Student: The target is the bleomycin resistance protein from Pseudomonas: MHYNQLVPELNITNLAESLSFYTAILGFEIKYQRTNPDFAFLELNGAQLMLEEIQPDSWLMGELVRPFGRGMNLSIECPDLAAIAANIHASGIALFEELHEAWYATDDGEFGQRQLLVADPDGYLLRLTEEIGKRPLA

The starting nanobody is: EVKLVESGGGLVQPGGSLRLSCAASGSSSNILSFGWYRQTPGKQRDLVADIFGGISPLYGDSVKGRFTISRDNTKNTVYLQMNSLKPEDTAVYYCYGFFAREGEYWGQGTQVTVSS

This is the structural model for those sequences.
Amino acid sequence: MHYNQLVPELNITNLAESLSFYTAILGFEIKYQRTNPDFAFLELNGAQLMLEEIQPDSWLMGELVRPFGRGMNLSIECPDLAAIAANIHASGIALFEELHEAWYATDDGEFGQRQLLVADPDGYLLRLTEEIGKRPLA
Amino acid sequence: EVKLVESGGGLVQPGGSLRLSCAASGSSSNILSFGWYRQTPGKQRDLVADIFGGISPLYGDSVKGRFTISRDNTKNTVYLQMNSLKPEDTAVYYCYGFFAREGEYWGQGTQVTVSS
């Protein structure tokens, strides 16, 4: 099993509910699971996440009030963002930000991506992106 | 302005029931988290129940099976049905809402007293 240099671990309230979101809606693959506590290691397009159900001895910096993970978001490059957006809409989950296009200045032009923002079942904010490509300086 | 207005608290005998309501007003943005916390003097605030994103409710361990949270999106109102009340449920109950654009808001609290 290859681990990325940085792998976020999200403390969550219900693994079954979180797995339904990350796998069925977002297309993550479960690489492995454990129990005691309930835990899953997920991967999508090289991005890796760990999900662990909160226990009395969990490493928490303080009280958790939903939405969890305030002050951060996870940016995840996705190969087919339009398909993911359709899954989210079909599920009835509201987006934090709708799918939109953004262009950034580079040395020789602009770099573009599509992105949307969605909260997971505990409120962890995900910024899902798909590279559009480059265009020349105007 | 965003407001959360609680109602339904009061005095009840052990084994009794109460229903709390909390109405949200002053925002058109989605309410991502909507629910109830409680606090007794000298103790930390505890989760009672919370609905996030319209998904399965989350309950505090001490109230599971006795309390039920529900949400009426047409009235922007969350309800807490409290059954089989015990003296240890005595607390100030605070409505909590997290609005997508405005952030978190707390109600002023309603007292629930369970006295034998």
């Amino acid at each position: 099993m290859h681990y990325n240099q940085l792998v976020p671990e999200l403390n969550i309230t219900n693994l079954a509910e979180s797995l339904s979101f990350y796998t069925a809606i977002l297309g993550f693959e479960i690489k492995y699971q454990r129990t005691n506590p309930d835990f899953a290691f997920l991967e999508l397009n090289g991005a890796q996440l760990m999900l662990e159900e909160i226990q009395p001895d969990s490493w928490l910096m303080g009280e958790l009030v939903r939405p969890f993970g305030r002050g951060m978001n996870l940016s995840i490059e996705c190969p087919d963002l339009a398909a993911i957006a359709a899954n989210i809409h079909a599920s009835g989950i509201a987006l934090f930000e709708e799918l939109h296009e953004a262009w950034y200045a580079t040395d020789d032009g602009e770099f573009g991506q599509r992105q949307l923002l969605v909260a997971d079942p505990d409120g962890y904010l995900l910024r899902l992106t798909e590279e559009i490509g480059k265009r020349p300086l105007a | 302005e965003v407001k959360l207005v609680e109602s339904g608290g009061g005095l009840v005998q052990p084994g009794g029931s109460l229903r709390l309501s909390c109405a949200a007003s002053g925002s058109s943005s989605n309410i991502l988290s909507f629910g109830w916390y409680r606090q007794t003097p000298g103790k930390q605030r505890d989760l009672v129940a919370d609905i996030f994103g319209g998904i399965s409710p989350l309950y505090g361990d001490s109230v599971k099976g006795r309390f039920t949270i529900s949400r009426d999106n047409t009235k922007n109102t969350v309800y807490l049905q409290m059954n089989s009340l015990k003296p240890e449920d005595t607390a100030v109950y605070y409505c909590y809402g997290f609005f997508a654009r405005e952030g978190e808001y707390w109600g002023q609290g309603t007292q629930v007293t369970v006295s034998s």

Tutor: All structures and binding effects here are computed estimates, untested by experiment.

Student: Numbering sequentially along each chain, what does I51Y+F52K+I55N+Y96F do to the nanobody?

Tutor: It is predicted to bind far worse and has no reliable placement on the target. Originally, Phe52 in CDR2 lies against the target's Arg66, Pro67 and the stretch around Pro121, while Tyr96 in CDR3 hydrogen-bonds to target Arg70 and the Arg66 backbone. Binder Ile55 only grazes the target, and Ile51 makes no lasting contact. Losing the ring at 52 and the hydroxyl at 96 could matter, but the four replacements cannot be separated. The starting design remains the reference.

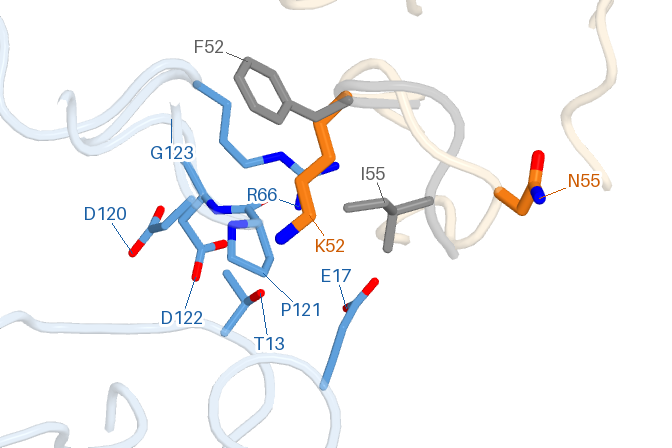
F52K and I55N are laid onto the earlier pose near target Glu17, Arg66 and Pro121, with old side chains gray, new ones orange and target residues blue. Here and below, any dashes link polar atoms that lie close in one sampled model; the text goes by what most predictions agree on, which may be fewer bonds.

Student: What about I55W?

Tutor: Computed binding goes up by a large margin. Where the CDR2 isoleucine just brushes target Glu17, tryptophan rests against Glu17, Phe21, Ile93 and Pro121. Its broad ring probably covers a mostly nonpolar patch that the smaller side chain leaves exposed. This mutant becomes the reference.

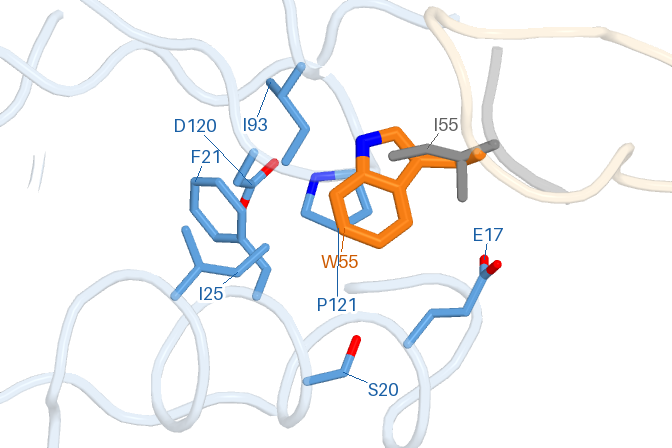
I55W is shown with target Glu17, Phe21, Ile93 and Pro121.

Student: And S33V+F52L+F98Y+A100I, with Trp55 in place?

Tutor: That mutant is predicted to bind better. In CDR1, Val33 trades serine's hydrogen bond to the target Arg66 backbone for nonpolar contact with that residue. Leu52 keeps target Arg66 and Pro121 but gives up Pro67 and Ala119, which binder Leu32 now reaches. In CDR3, Tyr98 stays on target Pro67 and exchanges Arg70 for Phe96, and Ile100 meets that ring more fully than alanine does. Better nonpolar coverage may explain the gain, though no single replacement can claim it. All four enter the reference.

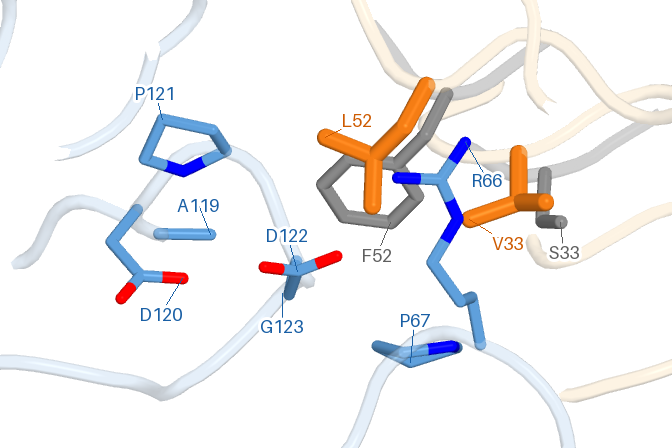
F52L and S33V appear beside target Arg66, Pro67 and Pro121.

Student: Does Y98W change anything?

Tutor: Predicted binding is about the same. Either ring lies against target Pro67 and Phe96, so the extra bulk seems to find nothing new. Elsewhere, binder Arg101 gains a salt bridge to target Glu97, and binder Leu32 loses target Ala119. The reference keeps Tyr98.

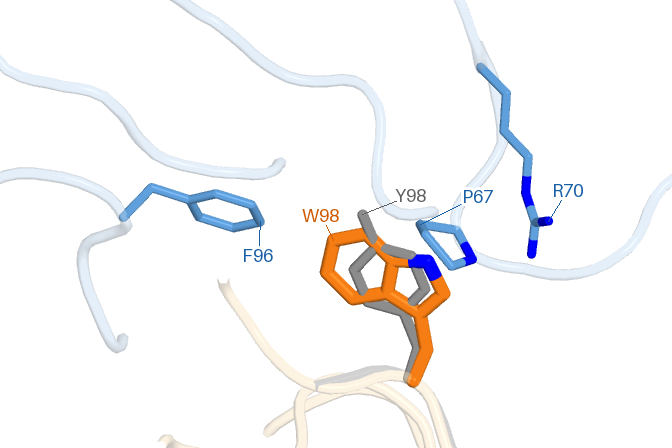
Y98W is drawn with target Pro67, Arg70 and Phe96.

Student: How does L32G+L52F+L58F+I100L fare?

Tutor: It scores below the reference and is set aside. Glycine has no side chain to maintain Leu32's contacts with target Pro67, Phe96 and Ala119, and Leu100 only skims that phenylalanine. The binder's Phe52 and Phe58 both lose target Arg66, although Phe52 gains Ala119 and Gly123. Thinner packing over this region is a plausible cause, with the blame unassigned among the four.

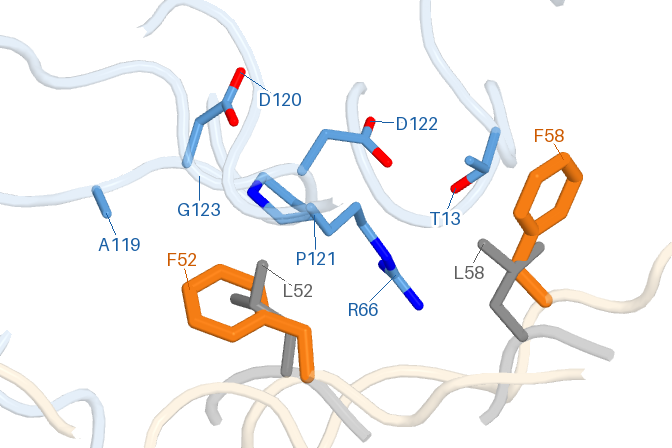
L52F and L58F are shown near target Thr13, Arg66 and Pro121.

Student: What happens with W55I?

Tutor: The mutant is predicted to bind more weakly. Isoleucine retains target Pro121 but loses Glu17 and Phe21. As a lone replacement, it supports the idea that a large ring is useful here even with the other changes present. Trp55 stays.

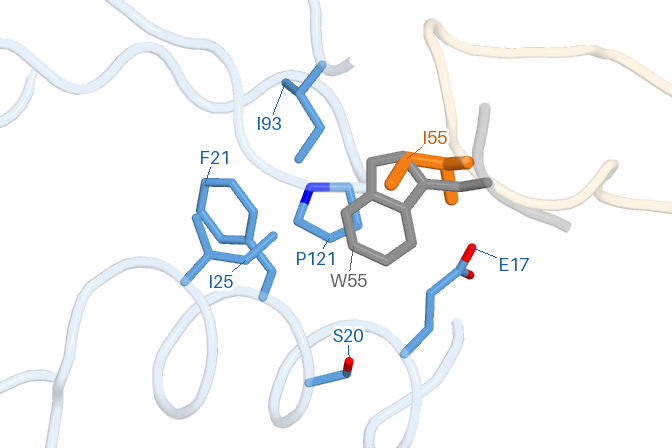
W55I appears with target Glu17, Phe21 and Pro121.

Student: What about V33T+D50E+S56D+Y98S?

Tutor: Computed binding goes down sharply, so the reference stands. In CDR2, Ser56 hydrogen-bonds to target Glu17 through both backbone and side chain. Aspartate keeps only the backbone bond and puts a negative charge beside another. Binder Ser98 also loses target Phe96. Meanwhile, Thr33 still touches target Arg66, and Glu50 preserves the salt bridge to it. Repulsion and the missing ring are likely suspects, but neither is isolated.

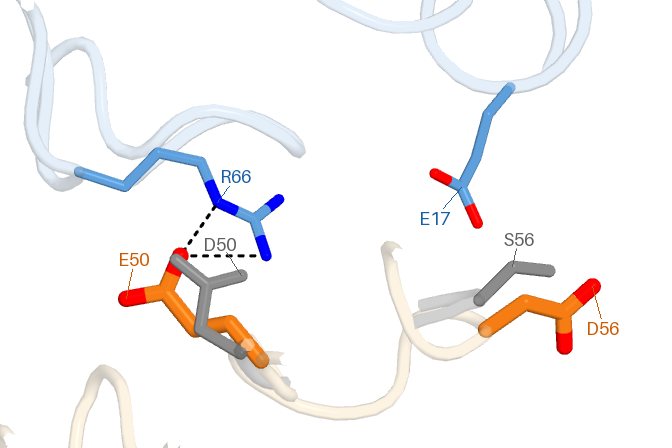
S56D and D50E are drawn with target Glu17 and Arg66.

Student: And L58I?

Tutor: It scores level with the reference. Both isomers touch target Thr13 and Arg66 from CDR2, suggesting that this spot tolerates either branching pattern. Leu58 is retained.

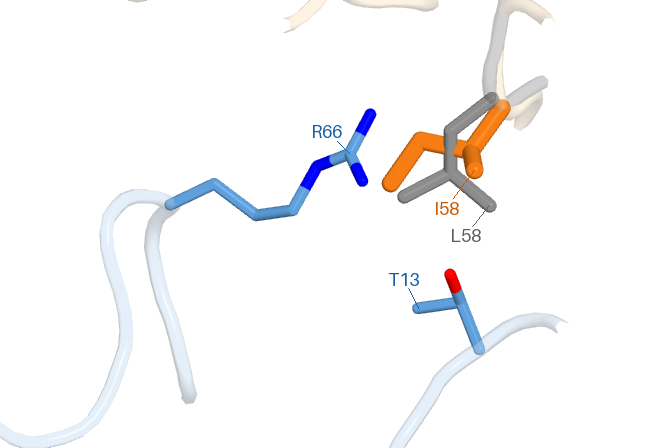
L58I is shown beside target Thr13 and Arg66.

Student: What does W55F do?

Tutor: Computed binding hardly moves. Phenylalanine keeps target Glu17, Phe21 and Pro121 and also touches Ile93 and Asp120. A single aromatic ring apparently covers the patch well enough, so tryptophan's ring nitrogen seems dispensable. The reference is unchanged.

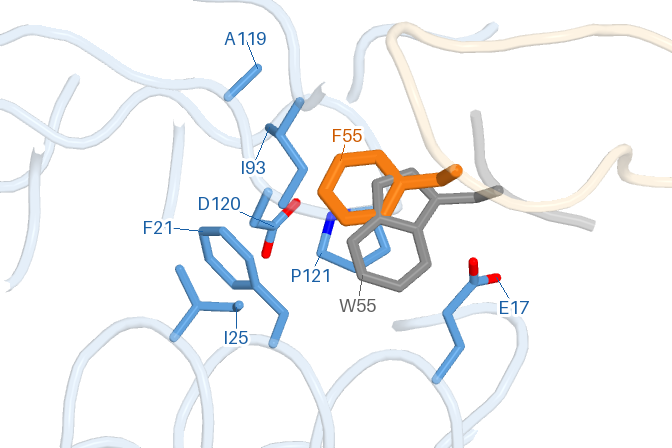
W55F appears with target Glu17, Phe21, Ile93 and Pro121.

Student: How about N30L?

Tutor: It is predicted to bind about as well. Asn30 in CDR1 rests against target Ala94, whereas leucine hardly reaches it. That contact probably contributes little, and a nonpolar side chain brings no evident benefit. Asn30 stays.

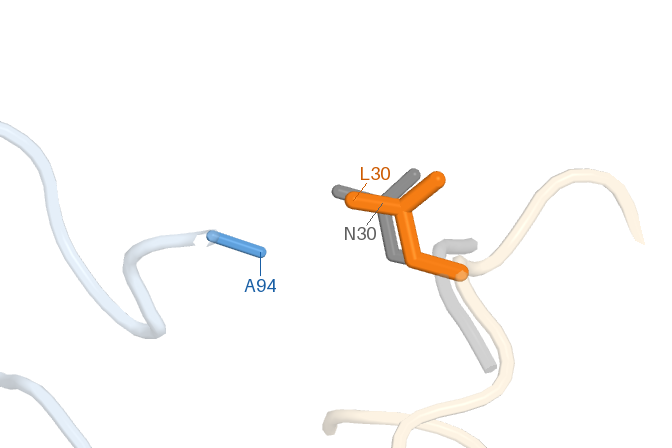
N30L is drawn next to target Ala94.

Student: What comes of D50Y+L52N+Y96M+E104D?

Tutor: This mutant scores far below the reference and is dropped. Tyr50 touches target Arg66 but cannot replace aspartate's salt bridge. Asn52 swaps nonpolar contacts for hydrogen bonds to the target backbone at Asp120 and Pro121. Met96 loses the tyrosine's hydrogen bonds and its contact with target Val65, which framework Tyr37 also loses. In CDR3, Asp104 still pairs with target Arg70. The combined losses around target Val65 and Arg66 may account for the fall.

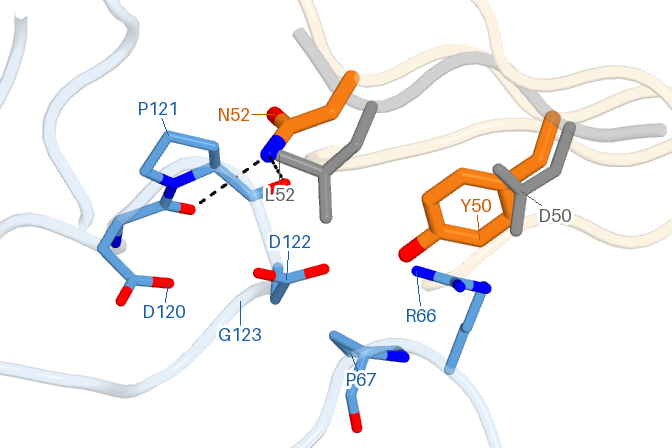
L52N and D50Y are shown with target Arg66, Asp120 and Pro121.

Student: And Y96F by itself?

Tutor: Predicted binding is essentially unchanged. The binder's ring still lies against target Val65, while the hydrogen bonds to Arg70 and the Arg66 backbone disappear. They seem to add little net benefit, perhaps because polar groups must shed water to form them. This also makes Y96F alone an unlikely explanation for the first mutant's result, although the background differs. The reference keeps Tyr96.

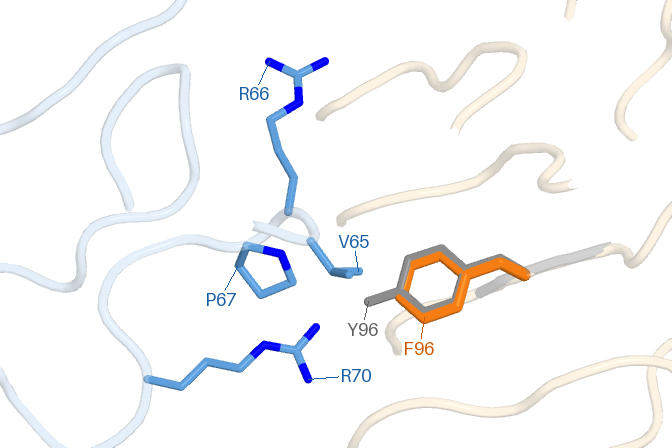
Y96F appears beside target Val65, Arg66 and Arg70.

Student: What about L32F+L52N+S56R+I100F?

Tutor: It is predicted to bind worse, and none of it is carried forward. Binder Phe32 gains target Gly123 but loses Phe96, which binder Phe100 still touches. Asn52 again exchanges packing for a hydrogen bond to the target backbone, here at Pro121. Arg56 loses serine's side-chain bond to target Glu17 and forms no salt bridge, despite the opposite charge. Both Asn52 mutants score lower, hinting that this position prefers a nonpolar residue, but each carries other replacements.

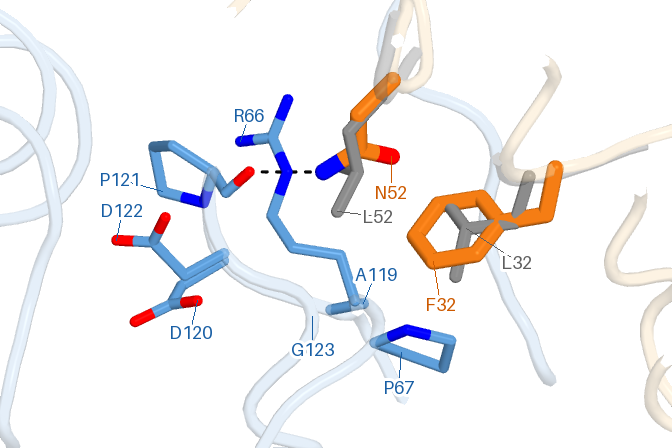
L52N and L32F are drawn with target Pro67, Ala119, Pro121 and Gly123.

Student: How does W55Y compare?

Tutor: It scores about even with the reference, which keeps Trp55. Tyrosine covers the same patch, extends to target Ile93, Ala119 and Asp120, and hydrogen-bonds to the Ala119 backbone, while binder Leu52 loses target Pro121. With three aromatics performing alike and isoleucine behind them, the ring itself seems to be what counts.

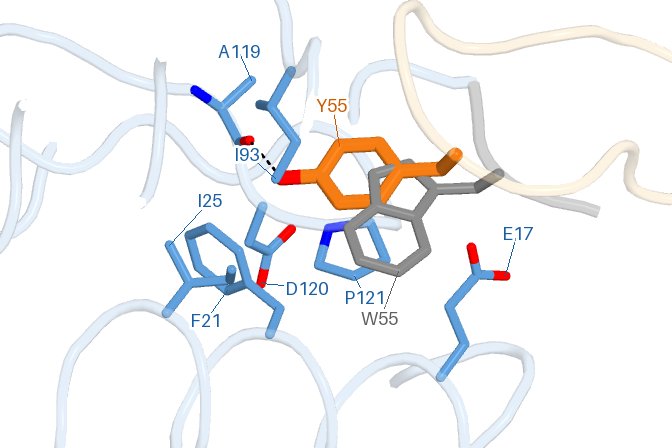
W55Y is shown with target Glu17, Phe21, Ala119 and Pro121.

Student: And R101T?

Tutor: Computed binding holds steady, and the reference stays as it is. Arg101 in CDR3 hydrogen-bonds to the backbone of target Phe96, while threonine makes no lasting contact. The arginine's salt bridge to target Glu97 turns up in both unchanged and weaker mutants, so this residue probably matters little.

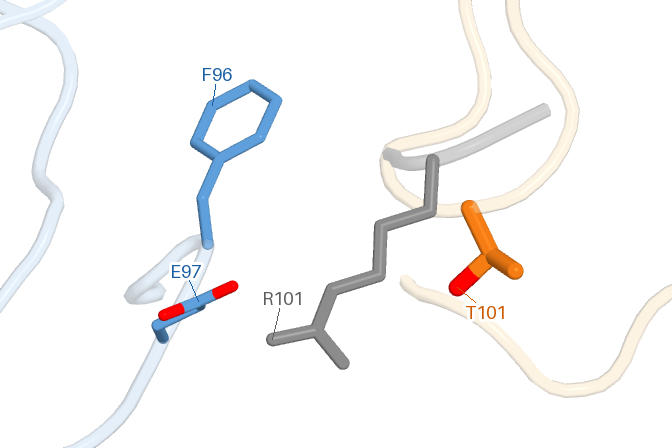
R101T appears near target Phe96 and Glu97.

Student: Which design comes out best overall?

Tutor: The one with S33V+F52L+I55W+F98Y+A100I, which is predicted to bind far more tightly than the start and has a confidently modelled interface.

Its sequence is: EVKLVESGGGLVQPGGSLRLSCAASGSSSNILVFGWYRQTPGKQRDLVADILGGWSPLYGDSVKGRFTISRDNTKNTVYLQMNSLKPEDTAVYYCYGYFIREGEYWGQGTQVTVSS

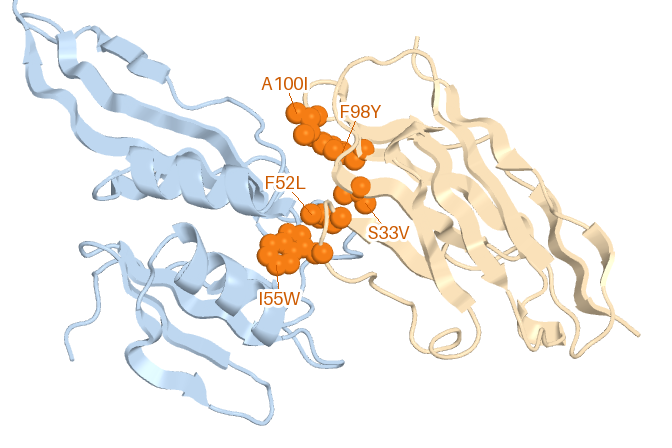
The final complex shows the target in pale blue, the binder in pale orange and the side chains that differ from the start as orange spheres.

Student: What does this target want from a binder?

Tutor: Most clearly, the predictions favor an aromatic ring at binder position 55, against target Glu17, Phe21 and Pro121. Tryptophan, phenylalanine and tyrosine all serve.

They also favor nonpolar coverage of target Arg66, Pro67, Phe96 and Pro121 by binder Leu32, Val33, Leu52, Ile100 and a ring at 98, though that evidence comes mostly from combined replacements. The best design also has Asp50 paired with target Arg66, Glu104 with target Arg70, Ser56 bonded to target Glu17, and a ring at 96 against target Val65, whose hydroxyl appears optional. Binder positions 30 and 101 tolerate the changes tried, and 58 accepts leucine or isoleucine.

The predictions argue against isoleucine at 55. More tentatively, they discourage glycine at 32, serine at 98, polar or charged residues at 52, losing the acid at 50 or the ring at 96, and placing an acid at 56 beside target Glu17.